Mutating a helical minibinder against a Bacillaceae ArsR-type domain

The site on this HTH arsR-type domain-containing protein from Bacillaceae is mostly helical surface, rich in leucine and isoleucine and interspersed with charged side chains. A binder has to cover the greasy parts without stranding a charge away from water or a partner.

Target sequence: MSWVMKTDHRMRCICEEGKQQLPAVHNEQSLLELAEMFKALGDSTRLEILSLLLIEDLCKCEIVTALSLPNSTVSHHIKIMEKGGVIKGRREGKYTIYRLCEERLESIISFLRKQ

Starting binder: HLSEEEERRIEAARLRRIIRKFRLLLRLFEALAQVVIKIRNIVRQRLREAGGEEAEELREAIRALNEIIETIYAIIDQVEERIREYERRLAEVQ

This is the structural model for those sequences.
Amino acid sequence: MSWVMKTDHRMRCICEEGKQQLPAVHNEQSLLELAEMFKALGDSTRLEILSLLLIEDLCKCEIVTALSLPNSTVSHHIKIMEKGGVIKGRREGKYTIYRLCEERLESIISFLRKQ
Amino acid sequence: HLSEEEERRIEAARLRRIIRKFRLLLRLFEALAQVVIKIRNIVRQRLREAGGEEAEELREAIRALNEIIETIYAIIDQVEERIREYERRLAEVQ
């Protein structure tokens, strides 16, 4: 998926420059949350993780296996995606299970539509 | 041993969850496209009154915004195709 690599930087610049032109994003906390969401989606590896979680909830080890990436690399991406609100972890025994955070994405969609 | 009908019901429920998640992603990109289009309209309005170096900077910004919009719609098209694929699989199970 080439979209993320080509538009990542440009999407961030446009969002940051547009806050004065979009009155509903003058709330500083909401703008920061939107920027973190753009960060979470602006990477091809993170989009691959997202595509897996669209199909099934997965633990970190399953994501590591599916993508054949180092454990620390997957941990790094998961942190960014959690901060952006696109995924959420839950504890089940010794594992953390990740899922798409549909409730937060619904909230972001509603915010975007007000603009 | 699950009956054949029960296995179909379980698979149909799974496919519906996948479709719902893809549709959520579709709605996100659609909302994002509308915001970027509004930004482009603002930049276009400013270009109508600009000259010289400022006008050229605004034209470059418009070209960048056009590329972003095209990319978003290309992604929307691919997500829609995946949804149709899952919908066909759902119809086959039901």

All structures and outcomes here come from computation, and none has been measured at the bench. Each mutant is built on and compared with the reference, meaning the best design so far. Mutations are always in the binder.

1. With A31N, L65F and I72N, predicted affinity falls. N31 lies against target L112 as the alanine did, but the binder shifts position. Positions 65 and 72, on helix 2, make no lasting target contact in either form. A polar amide may suit the leucine poorly, or the helix 2 changes may disturb the fold.

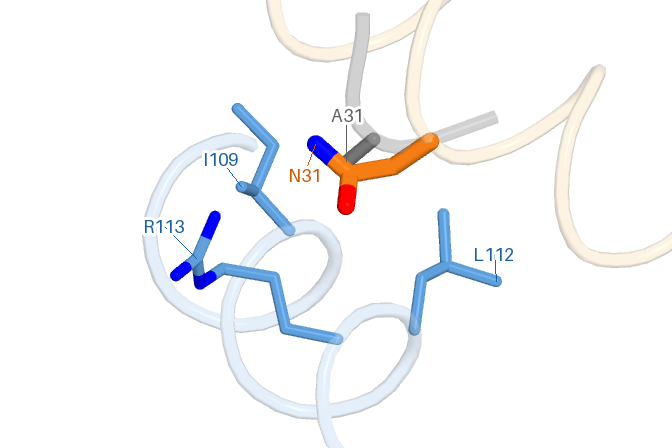
A31N near target I109, L112 and R113, with the old side chain gray, the new one orange and target residues blue. Here and below, any dashes link polar atoms that lie close in one sampled model; a bond that most other predictions lack is treated as absent in the text.

2. L24V, F29K and V35K reduce predicted binding sharply, leaving no reliable model of the complex. In the reference, helix 1 sets L24 against target E102, L105, E106 and I109, and V35 against target L112 and Q115, while F29 stays off the interface. Shrinking one hydrophobic contact and charging another could both hurt.

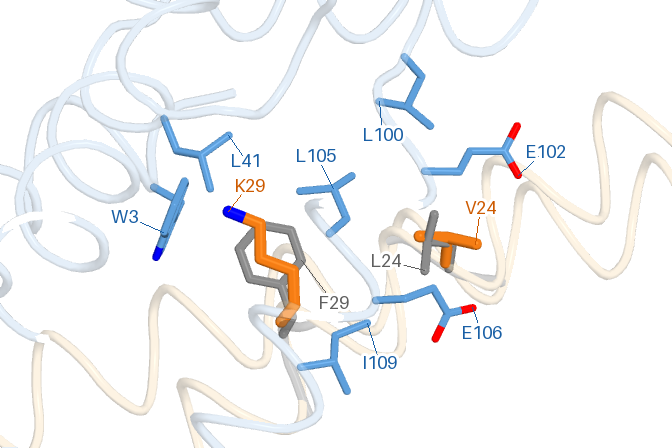
L24V and F29K, overlaid on the earlier pose, with target residues including L41, L105 and I109.

3. For L28H with E67S, predicted affinity drops steeply, and the binder cannot be placed with confidence. L28 normally rests on target I109, whereas E67 has no regular partner on the target. A polar ring in that greasy spot is the likelier cause.

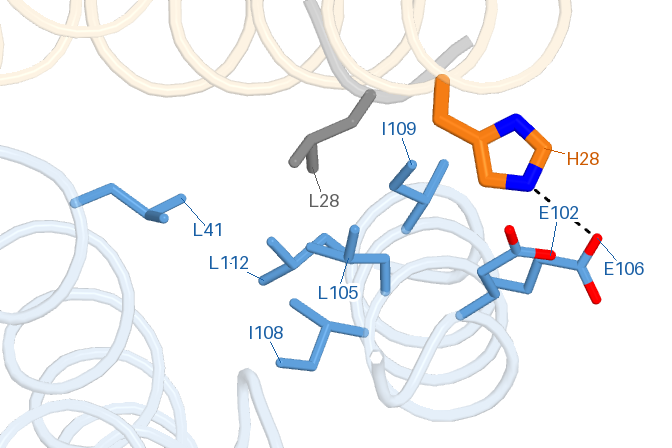
L28H among target L41, L105, I108, I109 and L112.

4. R20K, L24P and V36A bring a large decrease in predicted affinity, again without a dependable pose. Binder R20 had formed a salt bridge with target E102, and V36 was outside the interface. Lysine keeps the charge, so I suspect the proline, which breaks backbone hydrogen bonding within the binding helix.

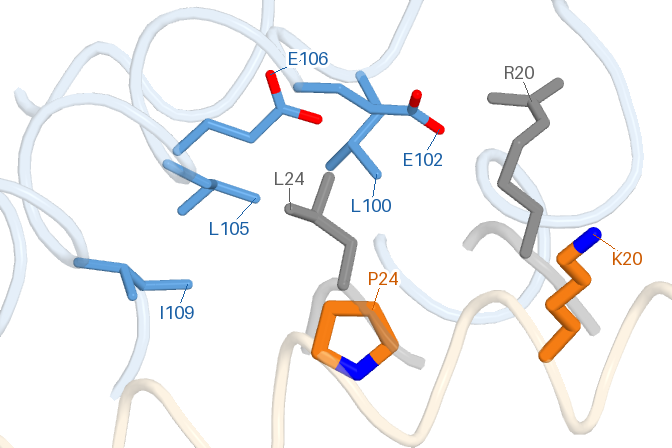
L24P and R20K beside target L100, E102, L105, E106 and I109.

5. Combining R14H, L24I and L32I improves predicted binding, and this mutant becomes the reference. R14 only grazed target I55 and E56, but H14 hydrogen-bonds to E56. I24 keeps just target E102 and L105, while I32 adds target M37 to the existing F38 contact. Binder K21 also gains a hydrogen bond to the backbone of target L53. The credit cannot be divided among the three mutations.

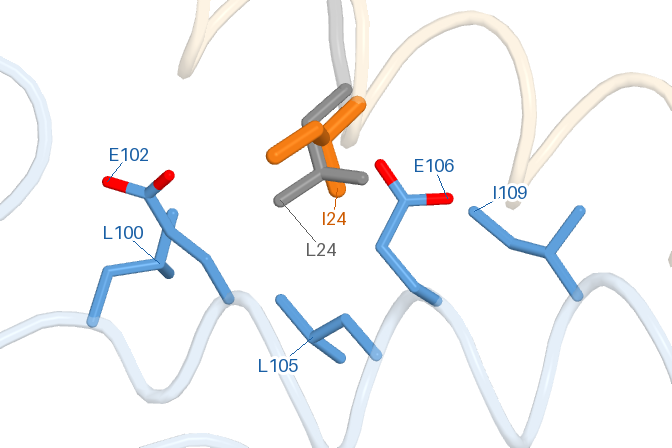
L24I facing target L100, E102, L105, E106 and I109.

6. On its own, I24M lowers predicted affinity. Methionine reaches further, adding target L100 and E106 to E102 and L105. Meanwhile binder K21 pairs with target E102, giving up its salt bridge to target D57 and its bond to the L53 backbone. The longer side chain apparently costs its neighbour more than it gains itself.

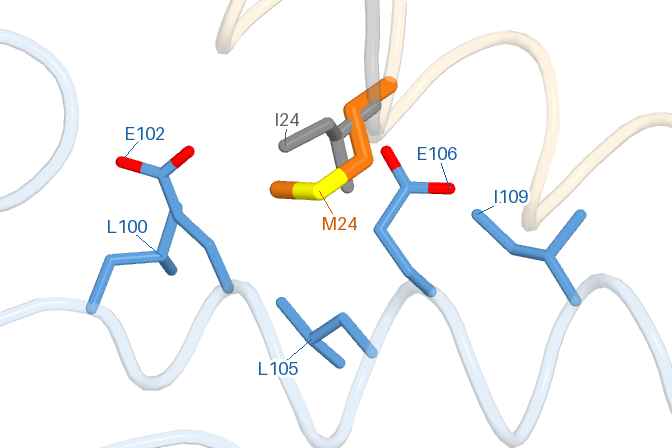
I24M with target L100, E102, L105, E106 and I109.

7. L25F plus L28V gives a large fall in predicted affinity, and the binding mode becomes uncertain. L25 had only brushed target L50 and L54, and L28 had met target I109. The ring may be too bulky, the valine too short, or both.

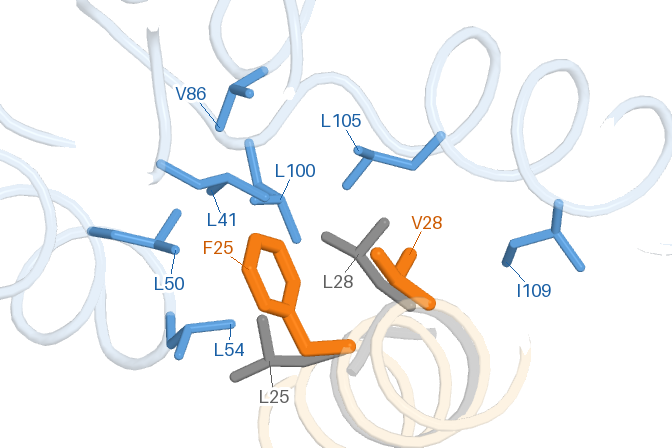
L28V and L25F with target residues including L41, L50, L54 and I109.

8. The single mutation H14N greatly reduces predicted binding. Histidine's hydrogen bond to target E56 disappears, and asparagine finds no steady replacement. It can donate hydrogen bonds too, so the issue is probably reach or geometry.

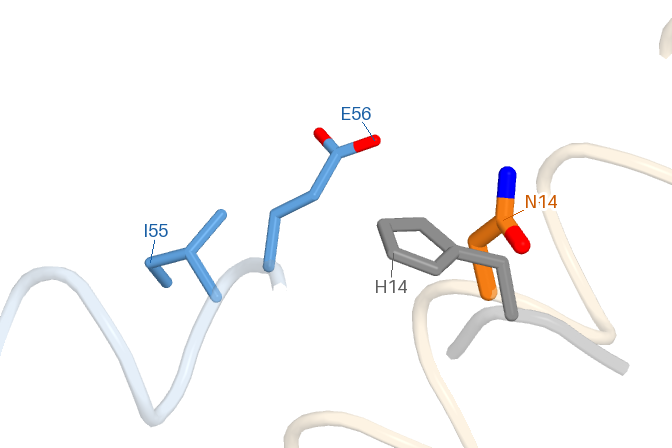
H14N beside target I55 and E56.

9. With K21M and L28E, predicted affinity decreases heavily, and no trustworthy pose emerges. K21 had lain along target L54 and L100 while bonding to D57 and the L53 backbone. Methionine can mimic that greasy stem but not the charged tip, and E28 would put an acid where leucine met target I109. Either could explain the loss.

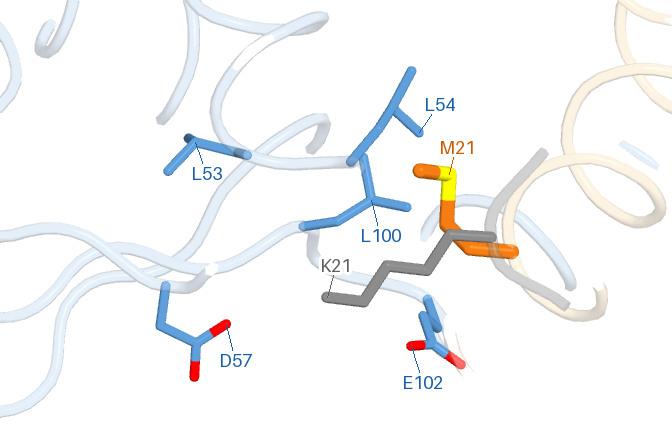
K21M, overlaid on the earlier pose, with target L53, L54, D57, L100 and E102.

10. I42Y leaves predicted binding essentially unchanged, so the reference stays. Isoleucine leaned on target Q21, which tyrosine only skims. This contact at the far end of the interface seems to contribute little.

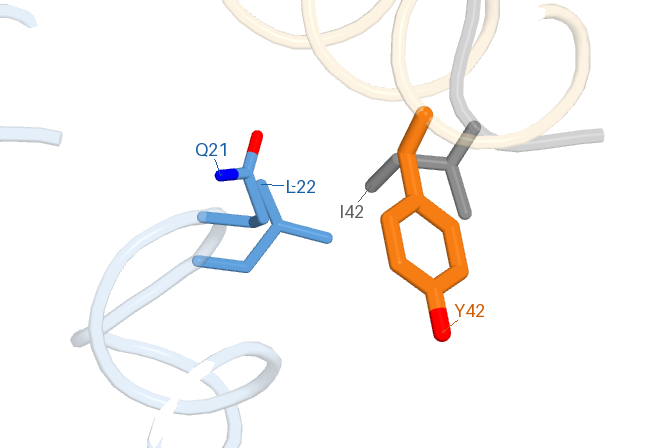
I42Y near target Q21 and L22.

11. Together, I18V, F22N and I32D send predicted affinity far down, with no credible placement of the binder. The original side chains covered target I55, L54 and the M37/F38 pair, respectively. All three lose hydrophobic surface, and an aspartate would be especially costly to bury, though its share is unknown.

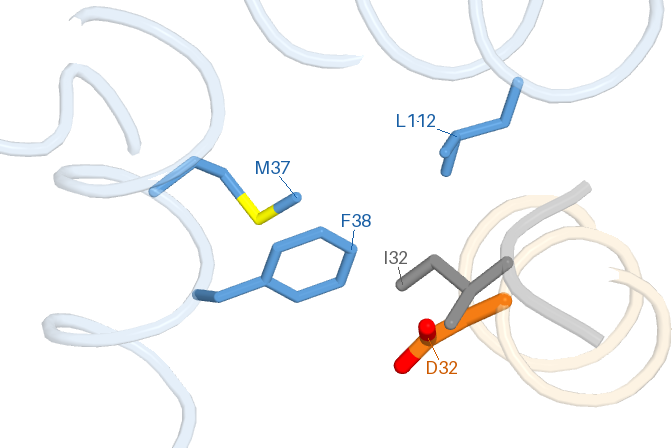
I32D with target M37, F38 and L112.

12. Predicted affinity rises with F22H, which is carried forward. Histidine sits against target L54 just as phenylalanine did, and binder I39 picks up a contact with target L22. A smaller, more polar ring may suit a partly exposed position, but the contacts do not clearly explain the gain.

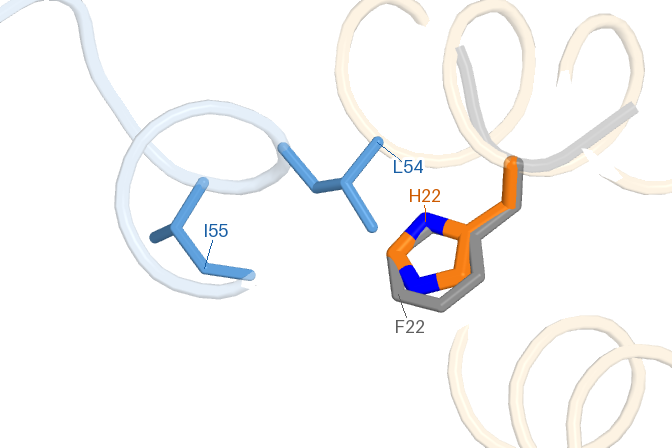
F22H next to target L54 and I55.

13. L25V with L58A increases predicted affinity, giving a new reference. L25 was touching target L50, and V25 meets both L50 and L54. Position 58 on helix 2 has no persistent target contact before or after. A snugger fit of the compact valine is plausible, although L58A could contribute indirectly.

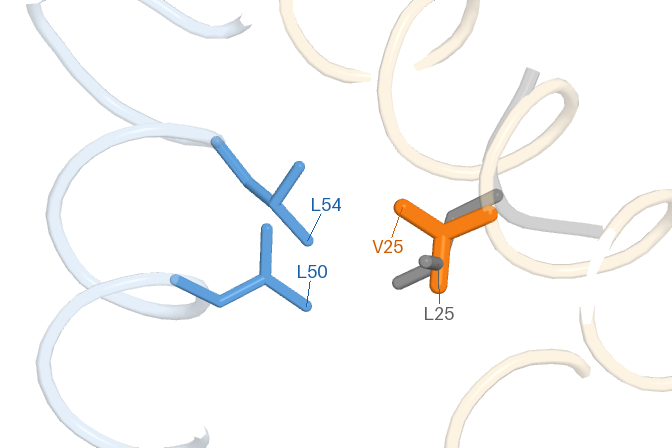
L25V against target L50 and L54.

14. After L28A alone, predicted binding is much reduced. Alanine still touches target I109, but binder V35 loses target L112. New contacts from binder R20 to target E102 and V25 to target L100 do not compensate, nor does binder R27 moving away from the like-charged target R113. Leucine's bulk probably fills space and keeps the helix seated, consistent with the earlier mutants at position 28.

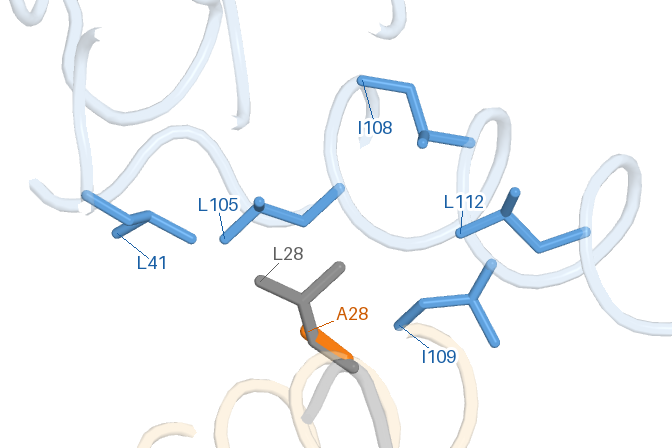
L28A surrounded by target L41, L105, I108, I109 and L112.

15. I39Q and Y86F make no real difference to predicted affinity and are not kept. Glutamine drops the faint contact that I39 had with target L22. On helix 2, F86 rests against target I55 as tyrosine did, suggesting that the hydroxyl is dispensable.

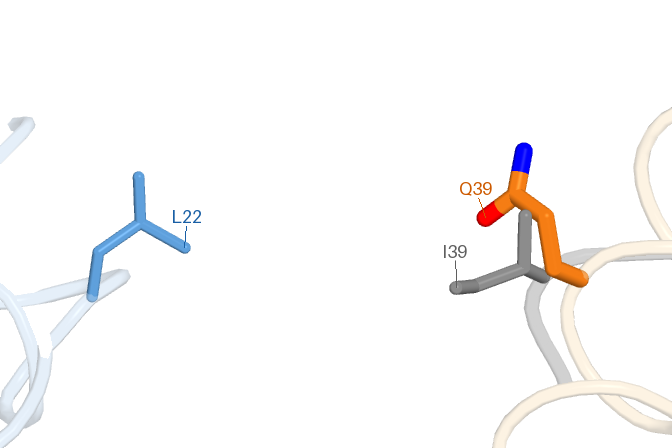
I39Q near target L22.

16. With D77E, predicted binding stays about level, and the reference stands. Neither acid engages the target from this helix 2 position, and the charge is conserved.

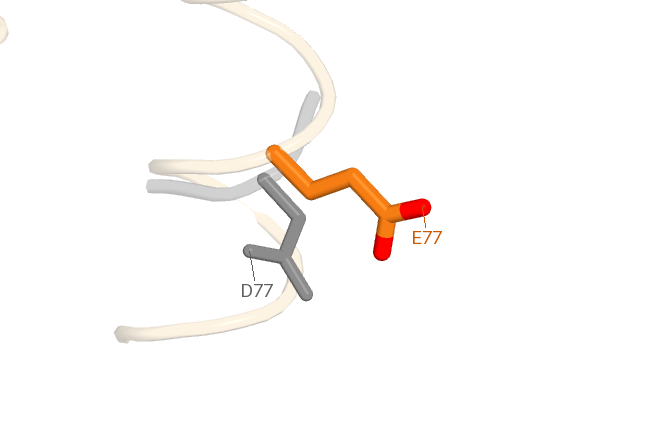
D77E, with no target residue close enough to be drawn.

The best design overall is mutant 13, which carries R14H, F22H, L24I, L25V, L32I and L58A. Its interface is modelled with confidence, and its predicted binding is far better than that of the starting binder.

Final binder: HLSEEEERRIEAAHLRRIIRKHRIVLRLFEAIAQVVIKIRNIVRQRLREAGGEEAEEAREAIRALNEIIETIYAIIDQVEERIREYERRLAEVQ

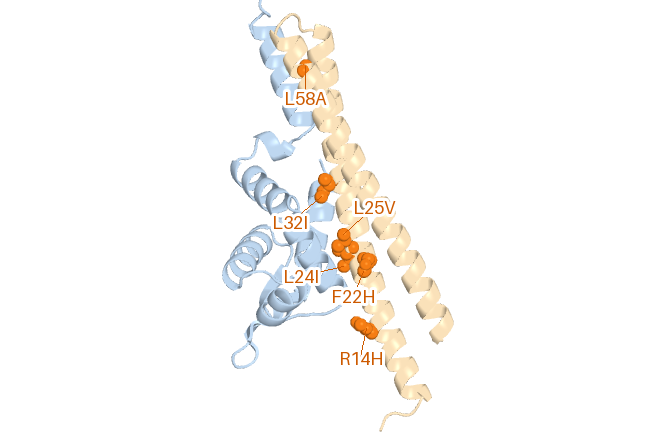
The final complex, target pale blue and binder pale orange, with side chains that differ from the start as orange spheres.

For this target, the predictions favor one intact helix presenting a hydrophobic stripe. On the binder, that means a full-sized leucine at 28 against target I109, isoleucine rather than methionine at 24 against L105, and nonpolar side chains at 18, 25, 31, 32 and 35 covering target I55, L50, L54, L112, M37 and F38. Only positions 24 and 28 in this stripe were tested singly, so the rest is less certain.

Alongside it, they favor histidine at binder position 14 bonding to target E56, histidine at 22 against target L54, and lysine at 21 paired with target D57. Binder R20 and R27 add salt bridges to target E102 and E106. Binder positions 39, 42 and 77 appear tolerant of the changes tried. Avoid proline in the binding helix, charges in the hydrophobic stripe, a small side chain at 28, and extra reach that disrupts a neighbour's polar bonds.